Client: I have a nanobody designed against adenylate kinase from Pseudomonadota.

Target sequence: MQRVIVIGVTGSGKSTLAHRLGALIEAPVVELDDLHWLLGWQKRNVAEFRALTAAATETDRWIVVGNYGQLRDLIWPRADTVVWLDYGFWRCLRQLLSRCVRRVVDQQVICNGNRESWRQLLSRDSIVLWLLRTYRRRRRDYPALVDGRLYPNLCAIRLRHPRQAAQFLAAHRQATPAPETTARTASPGPSP

Starting nanobody, numbered sequentially: QVQLQESGGGLVQAGGSLRLSCAASERTSSIYPMGWFRQAPGREREFLAQITLRRDDTYYAESVKDRTTISRDNAKNTVYLEMNNLNADDTGIYFCAAFNVRRIYGPNPYYYWGQGTQVTVSS

A model of the two together, with the target as the first chain:
Amino acid sequence: MQRVIVIGVTGSGKSTLAHRLGALIEAPVVELDDLHWLLGWQKRNVAEFRALTAAATETDRWIVVGNYGQLRDLIWPRADTVVWLDYGFWRCLRQLLSRCVRRVVDQQVICNGNRESWRQLLSRDSIVLWLLRTYRRRRRDYPALVDGRLYPNLCAIRLRHPRQAAQFLAAHRQATPAPETTARTASPGPSP
Amino acid sequence: QVQLQESGGGLVQAGGSLRLSCAASERTSSIYPMGWFRQAPGREREFLAQITLRRDDTYYAESVKDRTTISRDNAKNTVYLEMNNLNADDTGIYFCAAFNVRRIYGPNPYYYWGQGTQVTVSS
Repeated sequence: MQRVIVIGVTGSGKSTLAHRLGALIEAPVVELDDLHWLLGWQKRNVAEFRALTAAATETDRWIVVGNYGQLRDLIWPRADTVVWLDYGFWRCLRQLLSRCVRRVVDQQVICNGNRESWRQLLSRDSIVLWLLRTYRRRRRDYPALVDGRLYPNLCAIRLRHPRQAAQFLAAHRQATPAPETTARTASPGPSP
Repeated sequence: QVQLQESGGGLVQAGGSLRLSCAASERTSSIYPMGWFRQAPGREREFLAQITLRRDDTYYAESVKDRTTISRDNAKNTVYLEMNNLNADDTGIYFCAAFNVRRIYGPNPYYYWGQGTQVTVSS
């Protein structure tokens, strides 16, 4: 496994899995959201977004996090593996809300300098409804991408529970296990 | 240490052409994807073109794609930008940049930049 796509709805933990896997297989992690979103939640120009993605995935090993339709022709034909984090809706919602609250409390910079606010988090009709629509859309659309019809040489790994993600990562740690409580086996994301 | 130096700027007549060069101090054009940007007076820096490492895979901003060519000569460790049919809106400082794949975060993952070369288009 050398060129990996990690997909899943927001709140599924795809970034966490991708960074841990990247440390294990010695592959750079390409967060597509970081290449796509500019300050103020503005979208990057499509040509530049494609150019940056192509540049980031020229190495022999890479992990791409996310799935943008405008990049599919660049990335999916070159991948050898797709990892789909397909957790239940309530788990994704709980993880998303916990992360959003933490980001607001800590004033963490996310996605190219953008910050979440209490007003965005407390919008009663946006975050839960948005996640539900996104969750339903992904469960409808992702099977066709991973069923082997469009990409017959792509190895598809569907993880339906966090325990399966932990087992998947453990299988790749076998050569050099590190029972340390720090995150030294996970590649720390570059911090802007 | 990656160092980049642009050359080939100057005064150009409207409707004319320019050819910019970006010389790297190391084997940068064979190690890093390379790109060109420009900054017009009073405007933010904008992406123009990028060339990848493995082949002549090239990417262009929509506004310039019909009249712009990026190319690479790895023997000279140099990346070129050719642009035709210039107009006054093409006036600005043109920058060469190199992409570091280990720093793919933030709004612009190009971490190595040249000093820039001025291009002025006279009408």

How does it sit?

Consultant: Its framework, CDR2 and CDR3 cover a helical stretch of the target around Ala51, Leu52 and Ala55. CDR2 also hydrogen-bonds to the target's Glu58, while CDR3 reaches Val30, Arg44 and Asn112. All structures and binding outcomes here are computed predictions, not measurements.

Client: Take phenylalanine 99 to arginine, glycine 106 to serine, proline 107 to phenylalanine and tyrosine 110 to leucine. The originals meet the target at Ala55 and Ala56, Asn112, Arg44 and Asn112, and Leu52, respectively.

Consultant: That is a large predicted loss, with no reliable pose. A charge against alanines may be unfavorable, but the mutations cannot be judged separately.

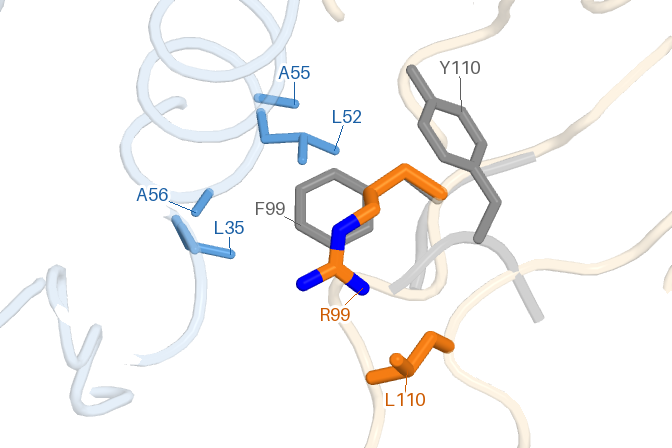
Phenylalanine 99 to arginine and tyrosine 110 to leucine, overlaid on the earlier pose, with old side chains gray, new ones orange and target Leu35, Leu52, Ala55 and Ala56 blue. Dashes in these pictures mark polar contacts in a single prediction; a bond that most other predictions lack is treated as absent in the text.

Client: What about tyrosine 59 to phenylalanine? It rests against the target's Arg50, Ala51 and Ala54.

Consultant: It ranks higher and becomes the best design so far. Phe59 keeps those contacts and adds target Leu74. Dropping the hydroxyl plausibly suits this mostly nonpolar patch.

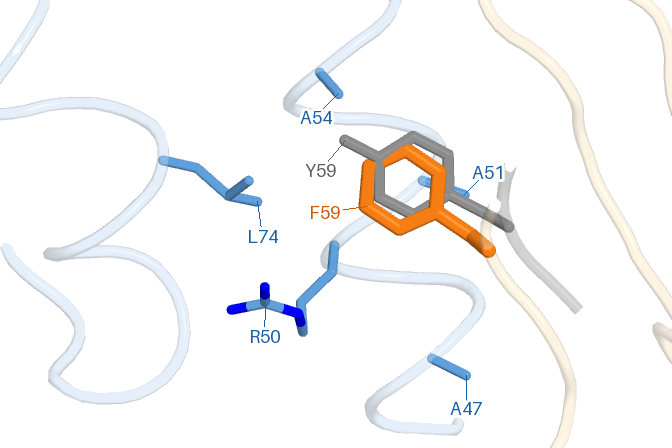
Tyrosine 59 to phenylalanine, beside target Arg50, Ala51, Ala54 and Leu74.

Client: And proline 33 to valine, glycine 106 to phenylalanine and proline 107 to serine? Pro33 lies on target Ala55, Gly106 grazes Asp34, Arg44 and Asn112, and Pro107 meets Asn112.

Consultant: This variant ranks far lower and cannot be placed confidently. Replacing prolines and a glycine together may disturb the loop shapes.

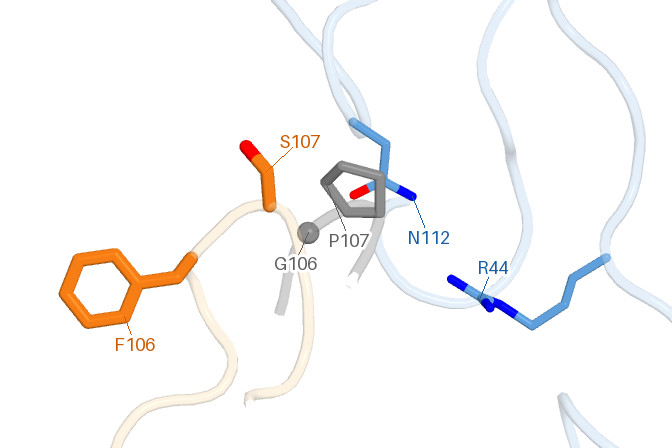
Glycine 106 to phenylalanine and proline 107 to serine, overlaid on the earlier pose near target Arg44 and Asn112.

Client: Consider arginine 55 to isoleucine, isoleucine 104 to valine and glycine 106 to tyrosine. Arg55 sits near the target's like-charged Arg78, Ile104 contacts Leu35 and Ala56, and Gly106 only skims the surface.

Consultant: The ranking is essentially unchanged, so nothing carries forward. Ile55 removes the like-charge pairing and Tyr106 settles against target Asp34 and Leu35, but Val104 hardly reaches Leu35. These effects may cancel.

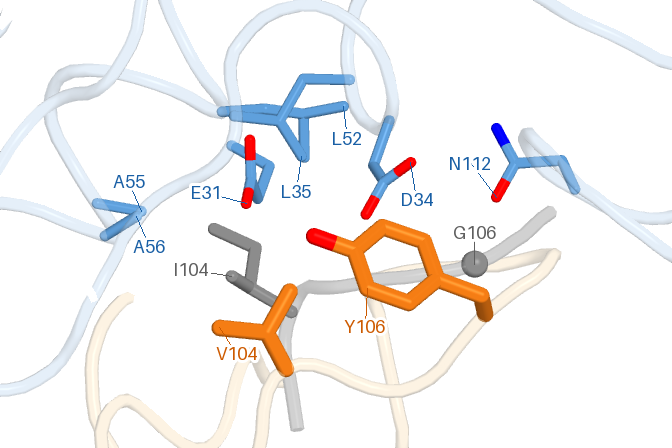
Glycine 106 to tyrosine and isoleucine 104 to valine, near target Asp34, Leu35 and Ala56.

Client: How about leucine 53 to arginine, phenylalanine 59 to tyrosine and tyrosine 110 to glutamate? Leu53's backbone bonds to target Glu58, Phe59 covers the Ala54 patch, and Tyr110 touches Leu52.

Consultant: It underperforms in silico. Arg53 forms a salt bridge with Glu58, but the pose shifts, Tyr59 leaves Arg50 and Ala51, and Glu110 finds no lasting partner. Lost packing may outweigh the new charge pair.

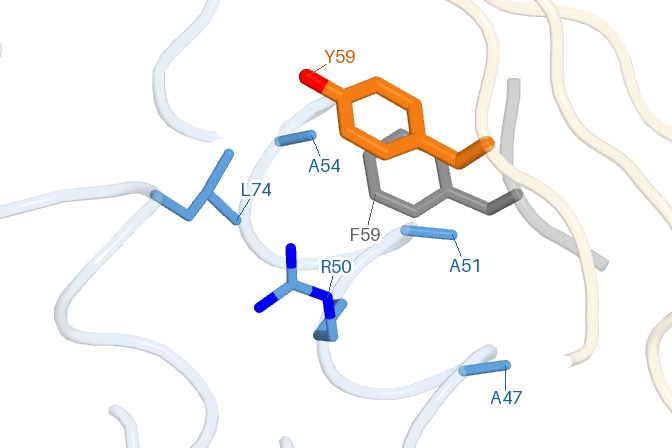
Phenylalanine 59 to tyrosine, with target Arg50, Ala51, Ala54 and Leu74.

Client: Suppose we make arginine 55 to tyrosine, valine 101 to isoleucine and proline 107 to valine. Arg55 faces target Arg78, Val101 brushes Ala55, and Pro107 contacts Asn112.

Consultant: Together they give a predicted gain, making this the best design so far. Tyr55 lies against target Glu58 and bonds to it through its backbone. Binder Asp57 now pairs with Arg78, and binder Tyr111 bonds to Glu48. Ile101 still only brushes Ala55 and Val107 has no stable contact, so the CDR2 change is the likeliest contributor, though it is not isolated.

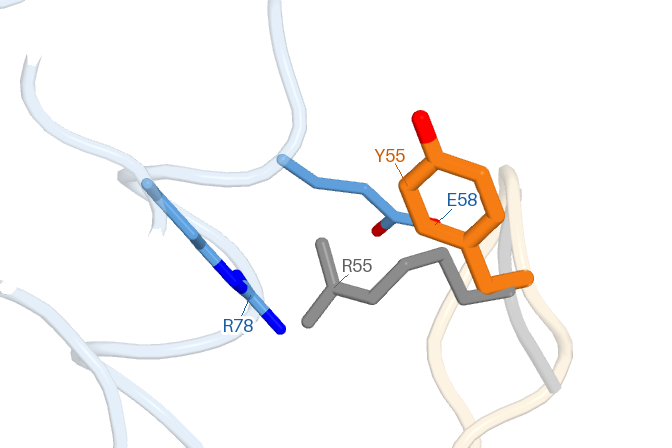
Arginine 55 to tyrosine, near target Glu58 and Arg78.

Client: What of tyrosine 55 to leucine, aspartate 56 to threonine and glycine 106 to alanine? Tyr55 holds target Glu58, Asp56 grazes it, and Gly106 has no steady partner.

Consultant: The variant ranks lower. Leu55 scarcely reaches Glu58, Thr56 and Ala106 make no lasting contact, and binder Thr52 loses its hydrogen bond to Glu58. A looser hold there probably explains it.

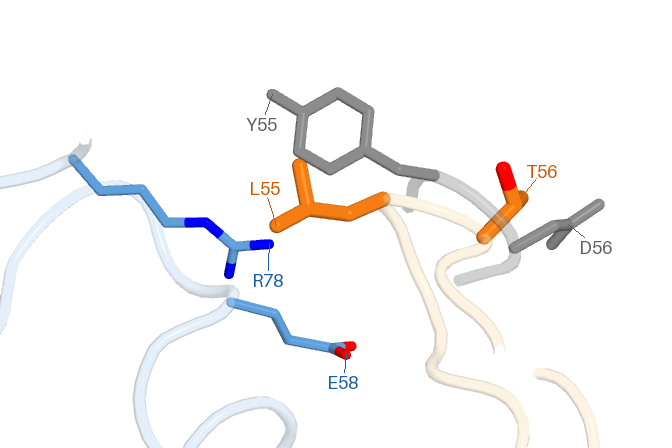
Tyrosine 55 to leucine and aspartate 56 to threonine, near target Glu58 and Arg78.

Client: And phenylalanine 99 to tyrosine alone? It currently sits on target Leu52.

Consultant: That brings a predicted loss. Tyr99 still meets Leu52, but the pose moves, and binder Arg54 and Tyr55 lose contacts with Glu58. The hydroxyl seems poorly accommodated on this nonpolar surface.

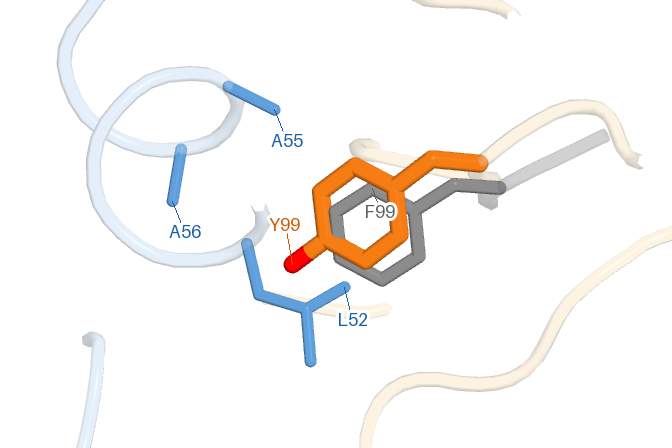
Phenylalanine 99 to tyrosine, beside target Leu52, Ala55 and Ala56.

Client: Take threonine 52 to serine, aspartate 56 to glycine and tyrosine 105 to tryptophan. Thr52 contacts target Ala54 and Ala55 and bonds to Glu58, Asp56 grazes Glu58, and Tyr105 bonds to His19.

Consultant: It underperforms the best design so far in silico. Ser52 keeps the hydrogen bond but loses the packing, Gly56 has no steady contact, and Trp105 trades His19 for Val29. The backbone bonds from binder Arg54 and Tyr55 to Glu58 also disappear, suggesting that CDR2 sits less well.

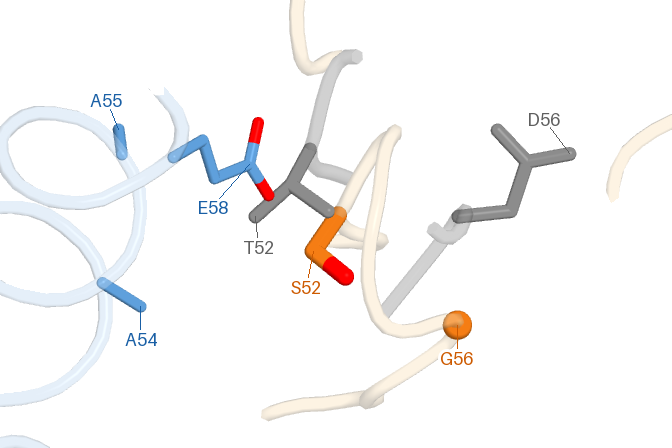
Threonine 52 to serine and aspartate 56 to glycine, near target Ala54, Ala55 and Glu58.

Client: What about phenylalanine 59 to tyrosine, arginine 103 to tyrosine, asparagine 108 to threonine and proline 109 to valine? Phe59 covers the target's Ala54 patch, Arg103 has no stable partner, Asn108 grazes Asp34, and Pro109 rests on Leu35.

Consultant: This outperforms in silico and is now the best design so far. The pose shifts, with Tyr103 lying across target Pro28, Val30 and Ala56 and bonding to Ala56's backbone. Val109 meets Leu52, while binder Val107 gains Val30, Glu31 and a backbone bond to Asp34. Thr108 has no lasting contact, and Tyr59 loses Arg50. The broader CDR3 footprint probably drives the gain, so it does not show that tyrosine is preferable at 59.

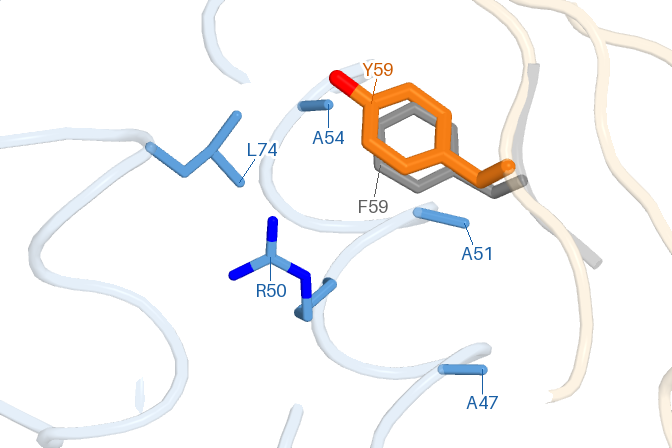
Phenylalanine 59 to tyrosine, among target Arg50, Ala51, Ala54 and Leu74.

Client: Consider tyrosine 103 to isoleucine, valine 107 to arginine and valine 109 to isoleucine. The originals contact the target around Pro28, Asp34 and Leu52, respectively.

Consultant: The predicted loss is large, and no dependable pose emerges. Isoleucine lacks the ring and hydroxyl of Tyr103, and the other substitutions add bulk, so any could be responsible.

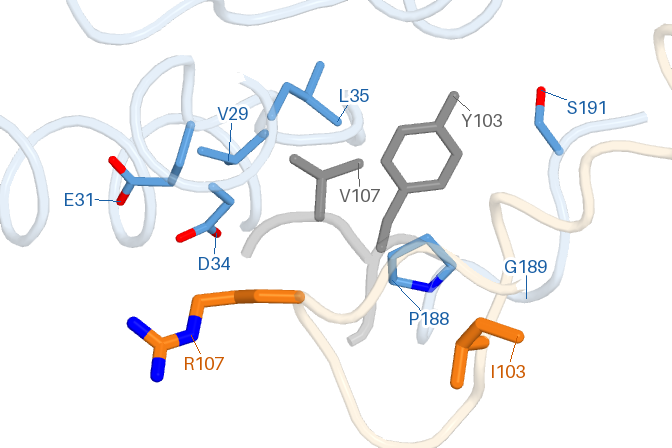
Tyrosine 103 to isoleucine and valine 107 to arginine, overlaid on the earlier pose near target Val29, Glu31, Asp34 and Leu35.

Client: And aspartate 56 to serine, tyrosine 59 to arginine and asparagine 100 to lysine? Tyr59 contacts target Ala51, Ala54 and Leu74, while Asp56 and Asn100 just brush Glu58 and Pro190.

Consultant: It ranks far lower. Arg59 retains only Ala54, and neither Ser56 nor Lys100 engages the target. Replacing an aromatic ring with a charge on that nonpolar patch is the likeliest cause.

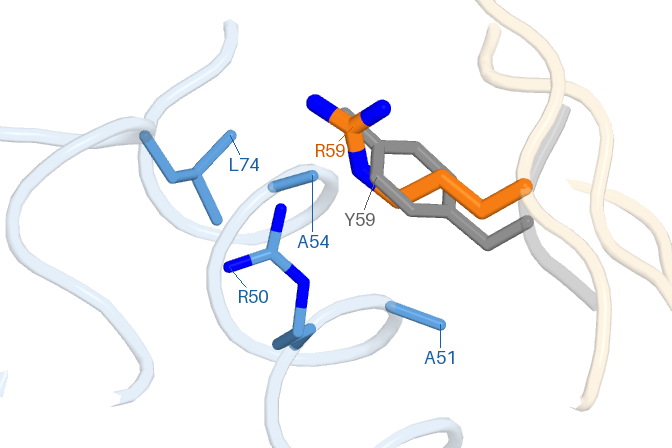
Tyrosine 59 to arginine, beside target Arg50, Ala51, Ala54 and Leu74.

Client: How about leucine 53 to isoleucine, arginine 102 to phenylalanine, tyrosine 103 to tryptophan and tyrosine 111 to valine? Leu53's backbone bonds to target Glu58, Arg102 grazes Pro190, Tyr103 spans Pro28, Val30 and Ala56, and Tyr111 bonds to Arg44 and Glu48.

Consultant: It underperforms badly in silico, leaving the pose uncertain. Valine cannot make Tyr111's side-chain hydrogen bonds, and tryptophan may be too large at 103, but neither is tested alone.

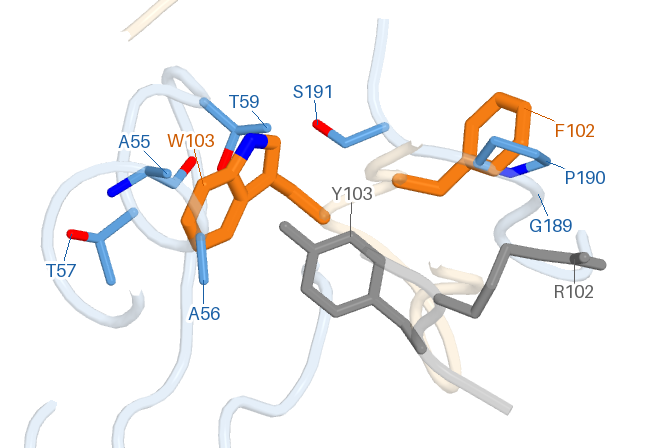
Tyrosine 103 to tryptophan and arginine 102 to phenylalanine, overlaid on the earlier pose near target Ala55, Ala56 and Pro190.

Client: Take asparagine 100 to phenylalanine, isoleucine 101 to threonine and arginine 102 to lysine. Ile101 now rests on target Ala55 and Ala56, and its neighbors skim Pro190.

Consultant: A large predicted loss follows, without a trustworthy pose. The smaller, polar threonine may cover the alanines poorly, though there are no reliable contacts to confirm that.

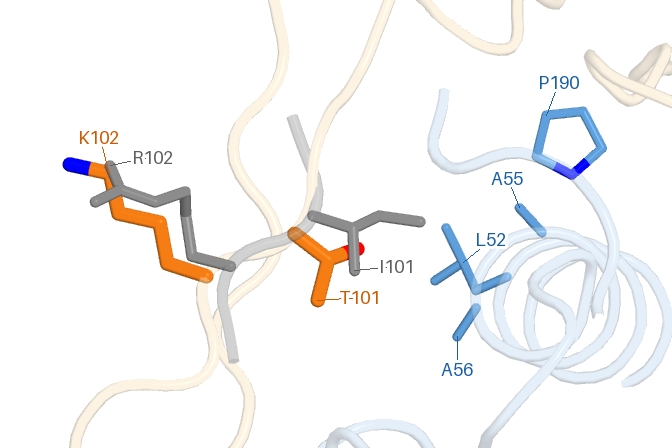
Isoleucine 101 to threonine and arginine 102 to lysine, near target Ala55, Ala56 and Pro190.

Client: What about valine 109 to phenylalanine, where the valine touches target Leu52?

Consultant: That mutation alone ranks far lower. Phe109 keeps Leu52 and adds Leu35 and Arg44, yet binder Val107 loses Glu31 and its backbone bond to Asp34. The ring probably pushes the neighboring stretch of loop out of place.

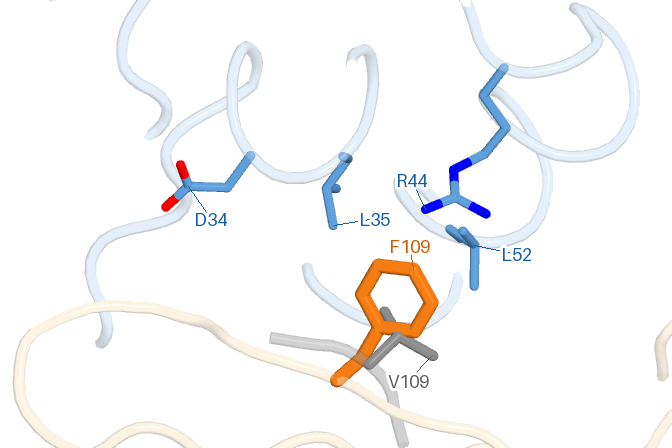
Valine 109 to phenylalanine, among target Asp34, Leu35, Arg44 and Leu52.

Client: Which design comes out best overall?

Consultant: The one carrying Tyr55, Ile101, Tyr103, Val107, Thr108 and Val109, with position 59 back at tyrosine. It ranks far higher than the start, and its predicted interface is moderately confident.

Final sequence: QVQLQESGGGLVQAGGSLRLSCAASERTSSIYPMGWFRQAPGREREFLAQITLRYDDTYYAESVKDRTTISRDNAKNTVYLEMNNLNADDTGIYFCAAFNIRYIYGVTVYYYWGQGTQVTVSS

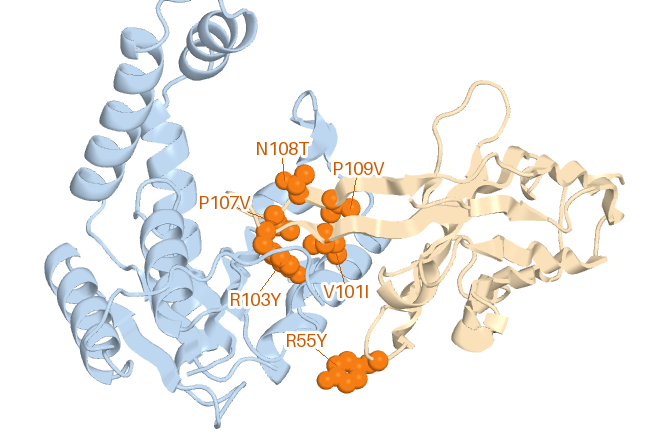
The final complex, with the target pale blue, the binder pale orange and side chains that differ from the start as orange spheres.

Client: So what does this target want from a binder?

Consultant: The predictions favor nonpolar cover for the target's Ala51, Leu52, Ala55 and Ala56, supplied by binder Phe47, Phe99, Ile101 and a compact Val109. They favor an aromatic ring at 59, with phenylalanine ahead in the only isolated comparison. Target Glu58 is held by the side chain of binder Thr52 and the backbone of residues 53 to 55, with Tyr55 alongside. Binder Tyr103 and Val107 extend the interface toward Val30 and Asp34, and Tyr111 bonds to Arg44 and Glu48, though support for these comes from combined mutations.

The clearest things to avoid are a hydroxyl on the ring at 99 and a bulky aromatic at 109. More tentatively, the predictions disfavor charges against the nonpolar patches and changes that loosen CDR2 from Glu58.